Client: The target is the flagellar protein FlgN from Gammaproteobacteria: MTLATLMREELMEVERLQQWLQREYDALKARDLADLEQVVAEKQQCVDRLRALTDARLDYLKAQGIADARHWVSHVERLPVAERREIDTLWDALEQTAQQVRAQNEVNGAVIAASRNHVERTLAILHGRDSLDFLYDQDSRKVFGGRNQPIAKA

The starting nanobody, numbered sequentially along its chain, is: DVQLVESGGGSVQAGGSLRLSCAASGKTSSIRSMGWFRQAPGKEREGVAAGNVLSGLTYYADSVKGRFTVSLDNAENTVYLQMNSLKPEDTALYYCAAKLKGLMRLSSIDEIDYWGQGTQVTVSS

Structure prediction before any mutation:
């Protein structure tokens, strides 16, 4: 398994989460409770898979001795130019998509909070706390390289 | 600049199949998503299917899931739409779409960067 392969899988899952968040928004606006129930469950499954993929990438980086941004830069600089370009492109896409996911989740949260429909709020709350913890991190960067991470000084 | 050229449209009886293709030319290396929208007479343009160049993710409007398949050939900068089990309500002008940044949203046309000229699909009962 290569780093690019892990990042591509991670990108696919964050994009699936984006799709479910958009569908959640649509279900809330239409007051479609059956669709909302399905969407909330699917969203949680996406979050679970995404967390597992993020862990796999972090384990891969650890196994390669990449503990901070400096090791990341050195690692990427040693790659063939084509591979380096692919990783940079995937990183930018991950950052951009994660920002869009967080923005949509905030919008959905506001719609839920304004809702007077108790069932809609209960369904979203039952799944939202676990599914949203990583989206609300004030350090919006959770990945070495292009993201803010605590740096371990040698 | 990017240019999109669709082909493969035509007339078919209900239950039949058609395959649309859309070739992109120009500055294609910056395209992140390609997909298909359609517009029936008197209706608004709606998303049908899309694919992401980087992740390979594909996704579909509910009305076409299980019947249509979108695929991307990144080497040829071409997106395909395989349409099976066609229904009269699939009759529409089908447009190729491309987006430079992010995921293509099937529920909105506002963020699409490039459009093709469209190819007509007509499904007779």
């Amino acid at each position: 398994m290569t780093l690019a392969t892990l990042m591509r899988e991670e990108l696919m899952e964050v994009e699936r989460l984006q799709q479910w968040l958009q569908r959640e928004y649509d279900a809330l606006k239409a007051r479609d409770l059956a669709d909302l129930e399905q969407v909330v469950a699917e969203k949680q499954q996406c979050v679970d898979r995404l967390r597992a993929l993020t862990d796999a990438r972090l384990d891969y980086l650890k196994a390669q001795g990449i503990a901070d941004a400096r090791h990341w830069v050195s690692h990427v600089e040693r790659l063939p130019v084509a591979e380096r370009r692919e990783i940079d492109t995937l990183w930018d896409a991950l950052e951009q998509t994660a920002q869009q996911v967080r923005a949509q989740n905030e919008v959905n949260g506001a719609v839920i909070a304004a809702s007077r429909n108790h069932v809609e709020r209960t369904l979203a709350i039952l799944h939202g706390r676990d599914s949203l913890d990583f989206l609300y991190d004030q350090d919006s960067r959770k990945v070495f390289g292009g993201r803010n991470q605590p740096i371990a000084k040698a | 600049d990017v240019q999109l050229v669709e082909s493969g449209g035509g007339s078919v009886q209900a239950g039949g199949s058609l395959r649309l293709s859309c070739a992109a030319s120009g500055k294609t290396s910056s395209i992140r998503s390609m997909g298909w929208f359609r517009q029936a007479p008197g209706k608004e343009r709606e998303g049908v299917a899309a694919g992401n160049v980087l992740s390979g993710l594909t996704y579909y409007a509910d009305s076409v899931k299980g019947r249509f398949t979108v695929s991307l050939d990144n080497a040829e900068n071409t997106v395909y739409l395989q349409m099976n089990s066609l229904k009269p309500e699939d009759t529409a002008l089908y447009y190729c779409a491309a987006k430079l940044k992010g995921l293509m949203r099937l529920s909105s046309i506002d963020e699409i960067d490039y459009w093709g000229q469209g190819t007509q699909v007509t499904v007779s009962s």

Consultant: Every structure and binding effect I describe is a computed prediction, and none has been measured.

Client: The binder's L57, in CDR2, lies against the target's M12, E15 and R16. What does L57T do?

Consultant: It is predicted to be deleterious, and the variant has no reliable pose. Threonine is shorter and more polar, so it probably covers less of M12 and the carbon stems of E15 and R16. The starting design remains the template, the best design so far, on which each edit is made.

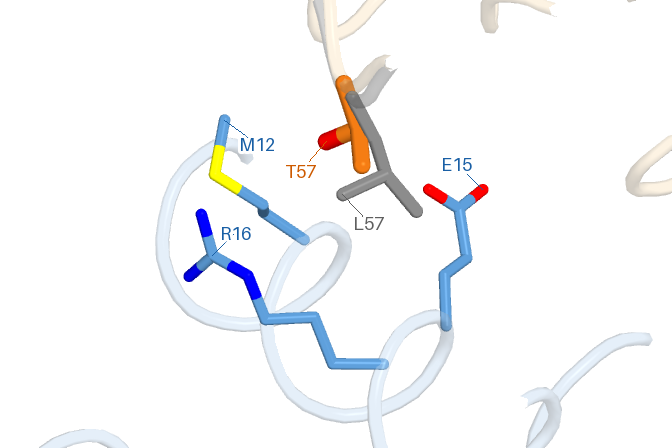
L57T overlaid on the template's pose near M12, E15 and R16, with the old side chain gray, the new one orange and target residues blue. Only one of the repeated predictions is pictured each time, with dashes for its possible hydrogen bonds; the description keeps to bonds found in a majority of the models.

Client: L54, in the same loop, rests on the target's L11 and T89. What about L54D?

Consultant: The edit is predicted to be strongly deleterious, leaving the binder's placement uncertain. Burying a carboxylate against a largely nonpolar patch would strip away its water with little in return.

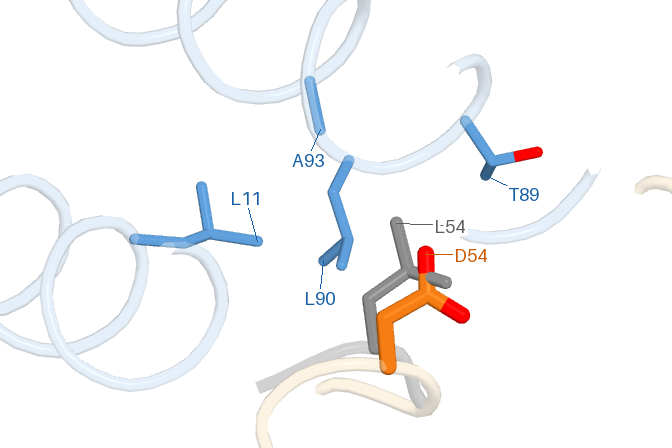
L54D overlaid on the template's pose, with the target's L11, T89, L90 and A93.

Client: G56 in CDR2 only grazes the target's M12. How does G56M fare?

Consultant: This one is predicted to be neutral. The methionine finds no lasting contact with FlgN, so the position seems to have room for a side chain but little for it to grip. The template keeps glycine.

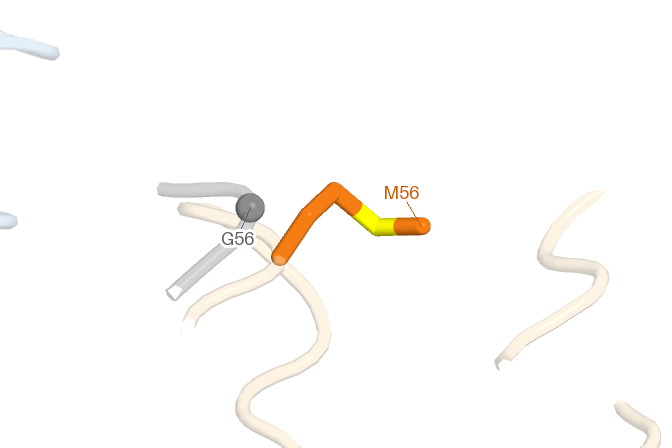
G56M, with no target residue near enough to be drawn.

Client: Y59 in CDR2 leans on the target's Q19. What happens with Y59N?

Consultant: Losing the ring is predicted to be deleterious, and no dependable pose emerges. Asparagine could in principle hydrogen bond with glutamine, but it likely lacks the reach and broad face that let tyrosine cover Q19.

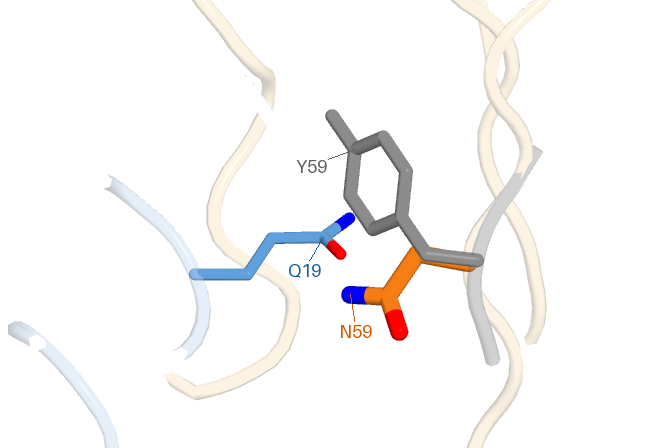
Y59N beside the target's Q19.

Client: S55 in CDR2 sits against the target's L11 and M12 and hydrogen bonds to E15. What about S55H?

Consultant: Histidine there is predicted to be strongly deleterious, with no trustworthy pose. The serine appears to occupy a tight spot, where a ring may not fit even though it can donate a hydrogen bond.

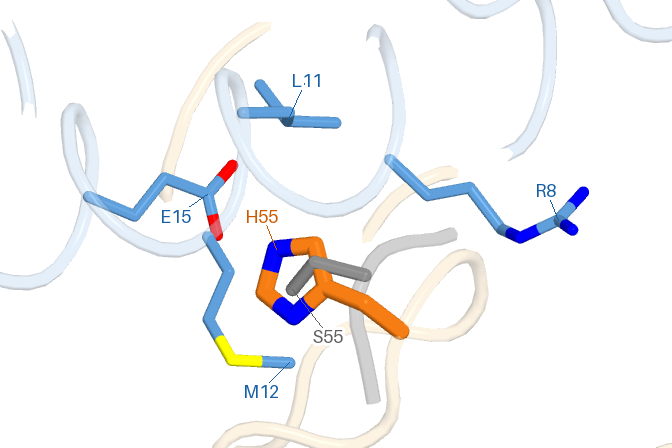
S55H among the target's R8, L11, M12 and E15.

Client: And S55D, replacing that same serine and its bond to E15?

Consultant: It too is predicted to be strongly deleterious, and the pose is again unresolved. Aspartate is smaller than histidine but still larger than serine, and it would face the acidic E15 with a negative charge instead of a hydrogen bond donor.

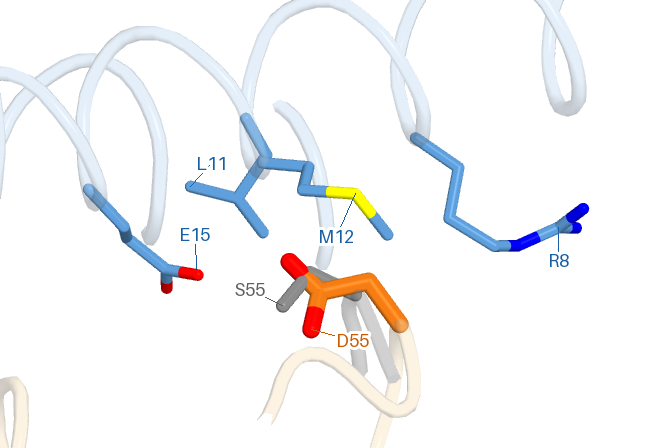
S55D overlaid on the template's pose, with the target's R8, L11, M12 and E15.

Client: In CDR3, L103 lies across the target's E15, Q18 and Q19. What does L103E do?

Consultant: A glutamate is predicted to be strongly deleterious, and the binder cannot be placed with confidence. These target residues have polar tips, but leucine probably uses their nonpolar stems. Glutamate would cover them less well and could repel E15.

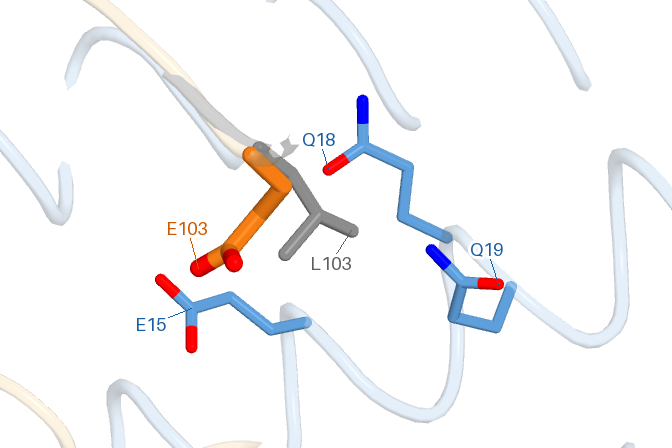
L103E overlaid on the template's pose, with the target's E15, Q18 and Q19.

Client: Back at Y59, which rests on the target's Q19, what about Y59F?

Consultant: Removing the hydroxyl is predicted to be strongly beneficial, and this variant becomes the template. F59 still rests on Q19. Meanwhile, in CDR3, the backbone of M104 gains a hydrogen bond to Q19, and S107 gains one to the target's D26. Together with Y59N, this suggests that the ring is the useful part, and that without the hydroxyl the binder may seat better along the helix.

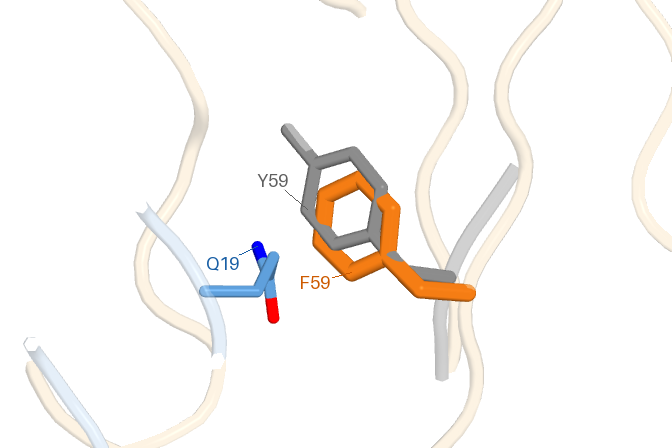
Y59F beside the target's Q19.

Client: In this template, L103 touches the target's E15 and Q18. How does L103I fare?

Consultant: The swap is predicted to be beneficial, so I103 joins F59 in the template. Isoleucine keeps E15 and Q18 and also reaches Q19. Unlike glutamate, it preserves the nonpolar character, and its branching closer to the backbone may fit this surface better.

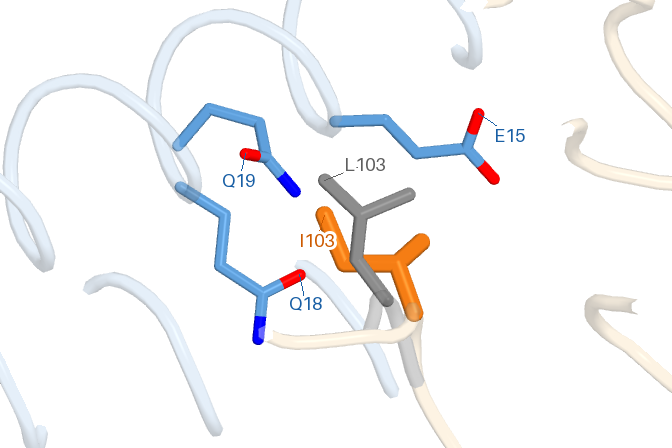
L103I with the target's E15, Q18 and Q19.

Client: L57 still covers the target's M12, E15 and R16. What happens with L57F?

Consultant: Phenylalanine is predicted to be deleterious, so leucine stays. The ring keeps those neighbours and adds Q19, while the binder's R105 gains a hydrogen bond to the target's Q104. The contacts therefore don't explain the loss. Since threonine also falls short, leucine's size and shape may simply suit the site.

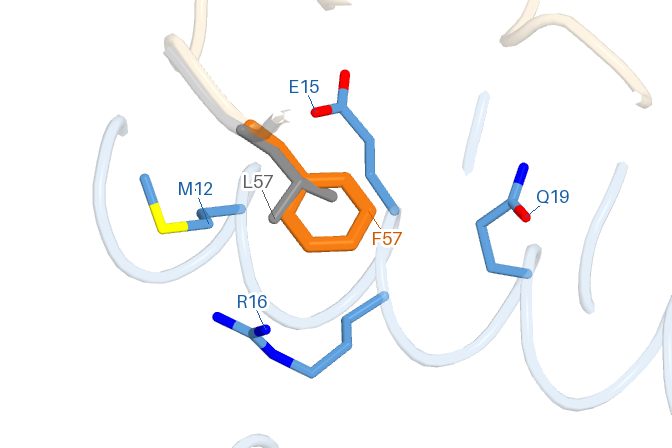
L57F with the target's M12, E15, R16 and Q19.

Client: S107 in CDR3 hydrogen bonds to the target's D26. What about S107M?

Consultant: That edit is predicted to be deleterious. Methionine only brushes D26, and the hydrogen bond is gone. A carboxylate favors a donor such as the serine hydroxyl, which likely explains the difference.

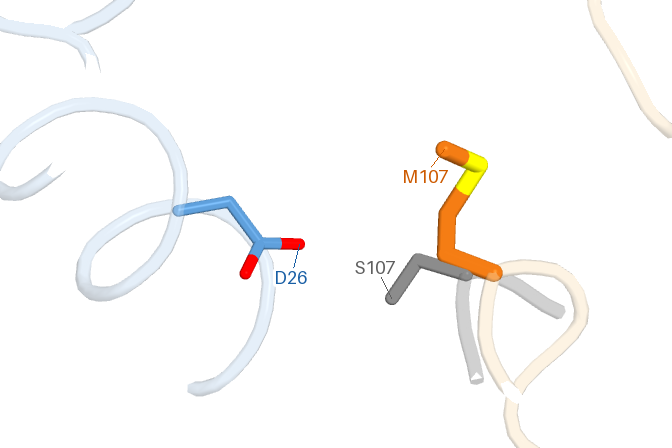
S107M beside the target's D26.

Client: The binder's M104 hydrogen bonds to the target's Q19 through its backbone. What does M104S do?

Consultant: Serine is predicted to be strongly deleterious, and no convincing pose remains. It has the same backbone atoms, so that bond alone doesn't account for the result. The methionine side chain may help hold CDR3 in shape.

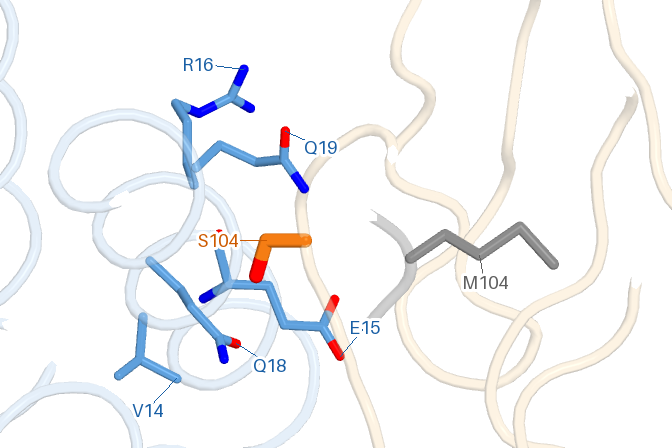
M104S overlaid on the template's pose, with the target's V14, E15, R16, Q18 and Q19.

Client: S55 is next to the target's L11 and M12 and bonded to E15. How does S55R fare?

Consultant: It is predicted to be strongly deleterious, with no settled pose. Arginine could in principle pair with E15, but histidine, aspartate and arginine all lose heavily despite their different charges. The simplest inference is that there is little room beyond serine.

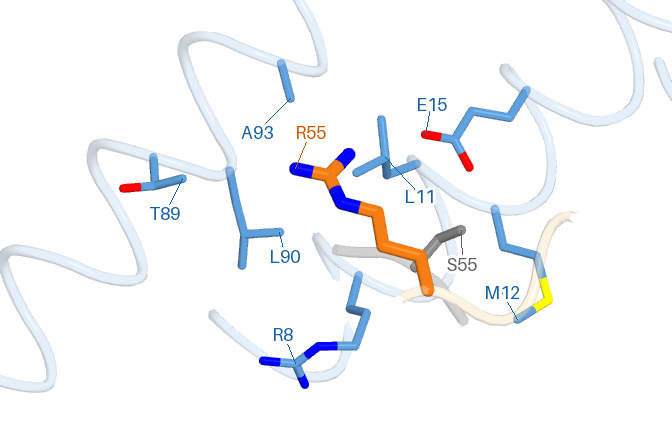
S55R overlaid on the template's pose, with target residues including R8, L11, M12 and E15.

Client: N52 in CDR2 presses against the target's E15 and hydrogen bonds to it. What about N52S?

Consultant: The smaller residue is predicted to be beneficial, and the template now carries S52, F59 and I103. Serine keeps the hydrogen bond without pressing on E15, and I103 loses its contact with Q18. Fewer contacts don't readily explain a gain, though a compact donor may ease crowding around E15.

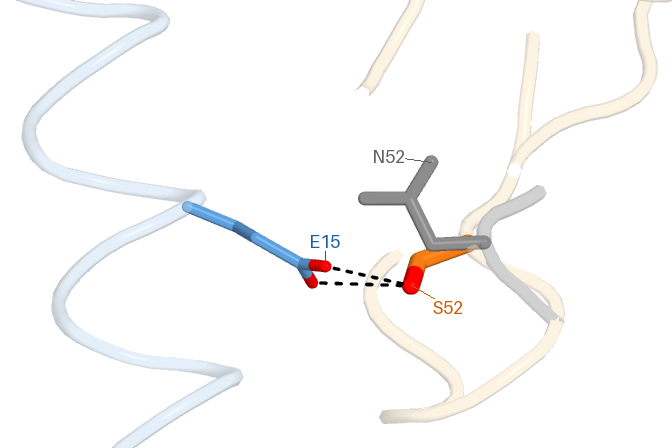
N52S beside the target's E15.

Client: What happens with M104D, at the residue whose backbone bonds to the target's Q19?

Consultant: Aspartate is predicted to be deleterious, so methionine stays. The backbone bond to Q19 survives, and the backbone of the binder's G102 gains one to the target's Q96, but S107 loses its bond to D26. This hints at a shifted loop. With serine also unfavorable, a short polar side chain seems unable to support CDR3 as methionine does.

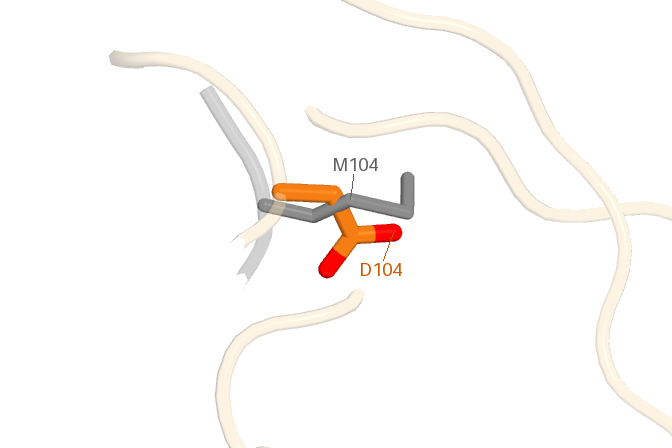
M104D, with no target residue near enough to be drawn.

Client: K101 in CDR3 makes only glancing contact with the target's Q96 and Q100. What does K101L do?

Consultant: It is predicted to be strongly deleterious, and the pose becomes unreliable. Such light contacts don't explain so large a loss. Lysine's charge may suit these polar surroundings, or its side chain may help shape the loop.

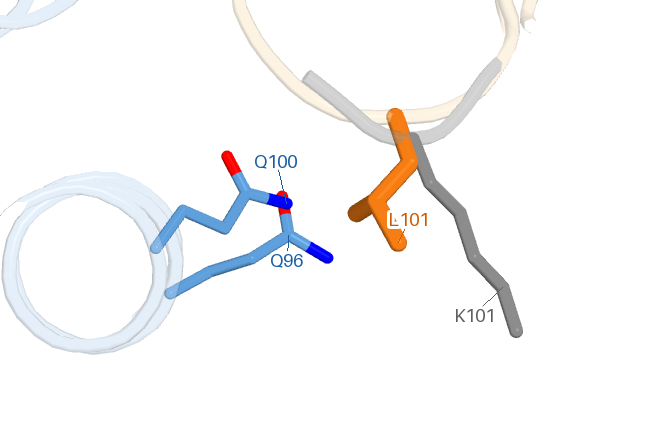
K101L overlaid on the template's pose, with the target's Q96 and Q100.

Client: F59 rests on the target's Q19. How does F59W fare?

Consultant: Tryptophan is predicted to be neutral, and the template keeps phenylalanine. W59 lies on Q19 and adds a hydrogen bond to it, while I103 regains Q18. Those additions bring no net gain, which suggests that covering Q19 with a suitable ring matters more than bonding to it.

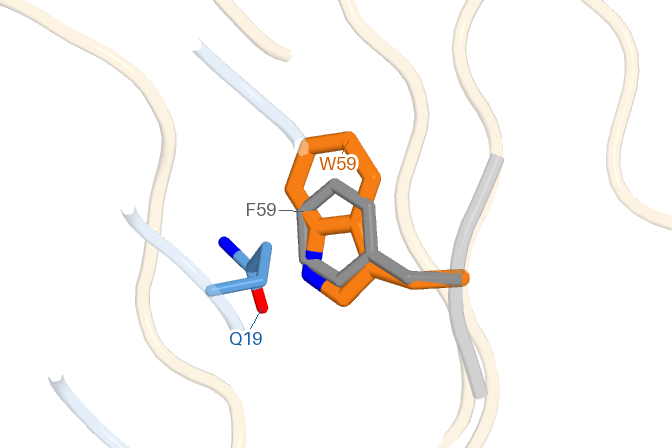
F59W beside the target's Q19.

Client: Which design comes out best overall?

Consultant: The one carrying N52S, Y59F and L103I, which is predicted to be far better than the start and has a confidently modelled interface. Its sequence is: DVQLVESGGGSVQAGGSLRLSCAASGKTSSIRSMGWFRQAPGKEREGVAAGSVLSGLTFYADSVKGRFTVSLDNAENTVYLQMNSLKPEDTALYYCAAKLKGIMRLSSIDEIDYWGQGTQVTVSS

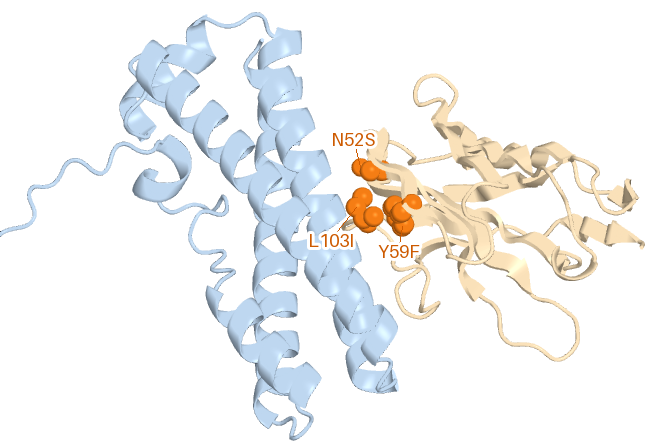
The whole final complex, with the target pale blue, the binder pale orange and the side chains that differ from the start as orange spheres.

Client: What does this target want from a binder?

Consultant: The predictions favor a close fit along the helical stretch from L11 to D26, centred on E15 and Q19. The target's E15 takes hydrogen bonds from the binder's S52 and S55, and small donors suit both positions. Nonpolar side chains cover the surface around it: L54 on L11 and T89, L57 on M12, E15 and R16, and I103 on E15 itself. Q19 favors phenylalanine or tryptophan at binder position 59 and bonds to the backbone of M104. Further along, D26 favors a donor such as S107.

In the final model, the binder's R32 in CDR1 also forms a salt bridge with E15, touches A93 and hydrogen bonds to Q96 and T97. The binder's R105 rests on Q22 and pairs with D26, and framework D62 pairs with the target's R23, although the binder's K65 puts a like charge near that arginine. No variant tests these binder residues, so their importance is uncertain.

The predictions argue against acidic residues at binder positions 54, 55 and 103, bulk at 55, threonine or phenylalanine at 57, and asparagine at 59. They also favor keeping K101 and M104, whose side chains seem to matter more than their contacts suggest. Extra contacts alone do not make a better design here, and the predicted gains all come from modest changes that keep a residue's character while adjusting its shape.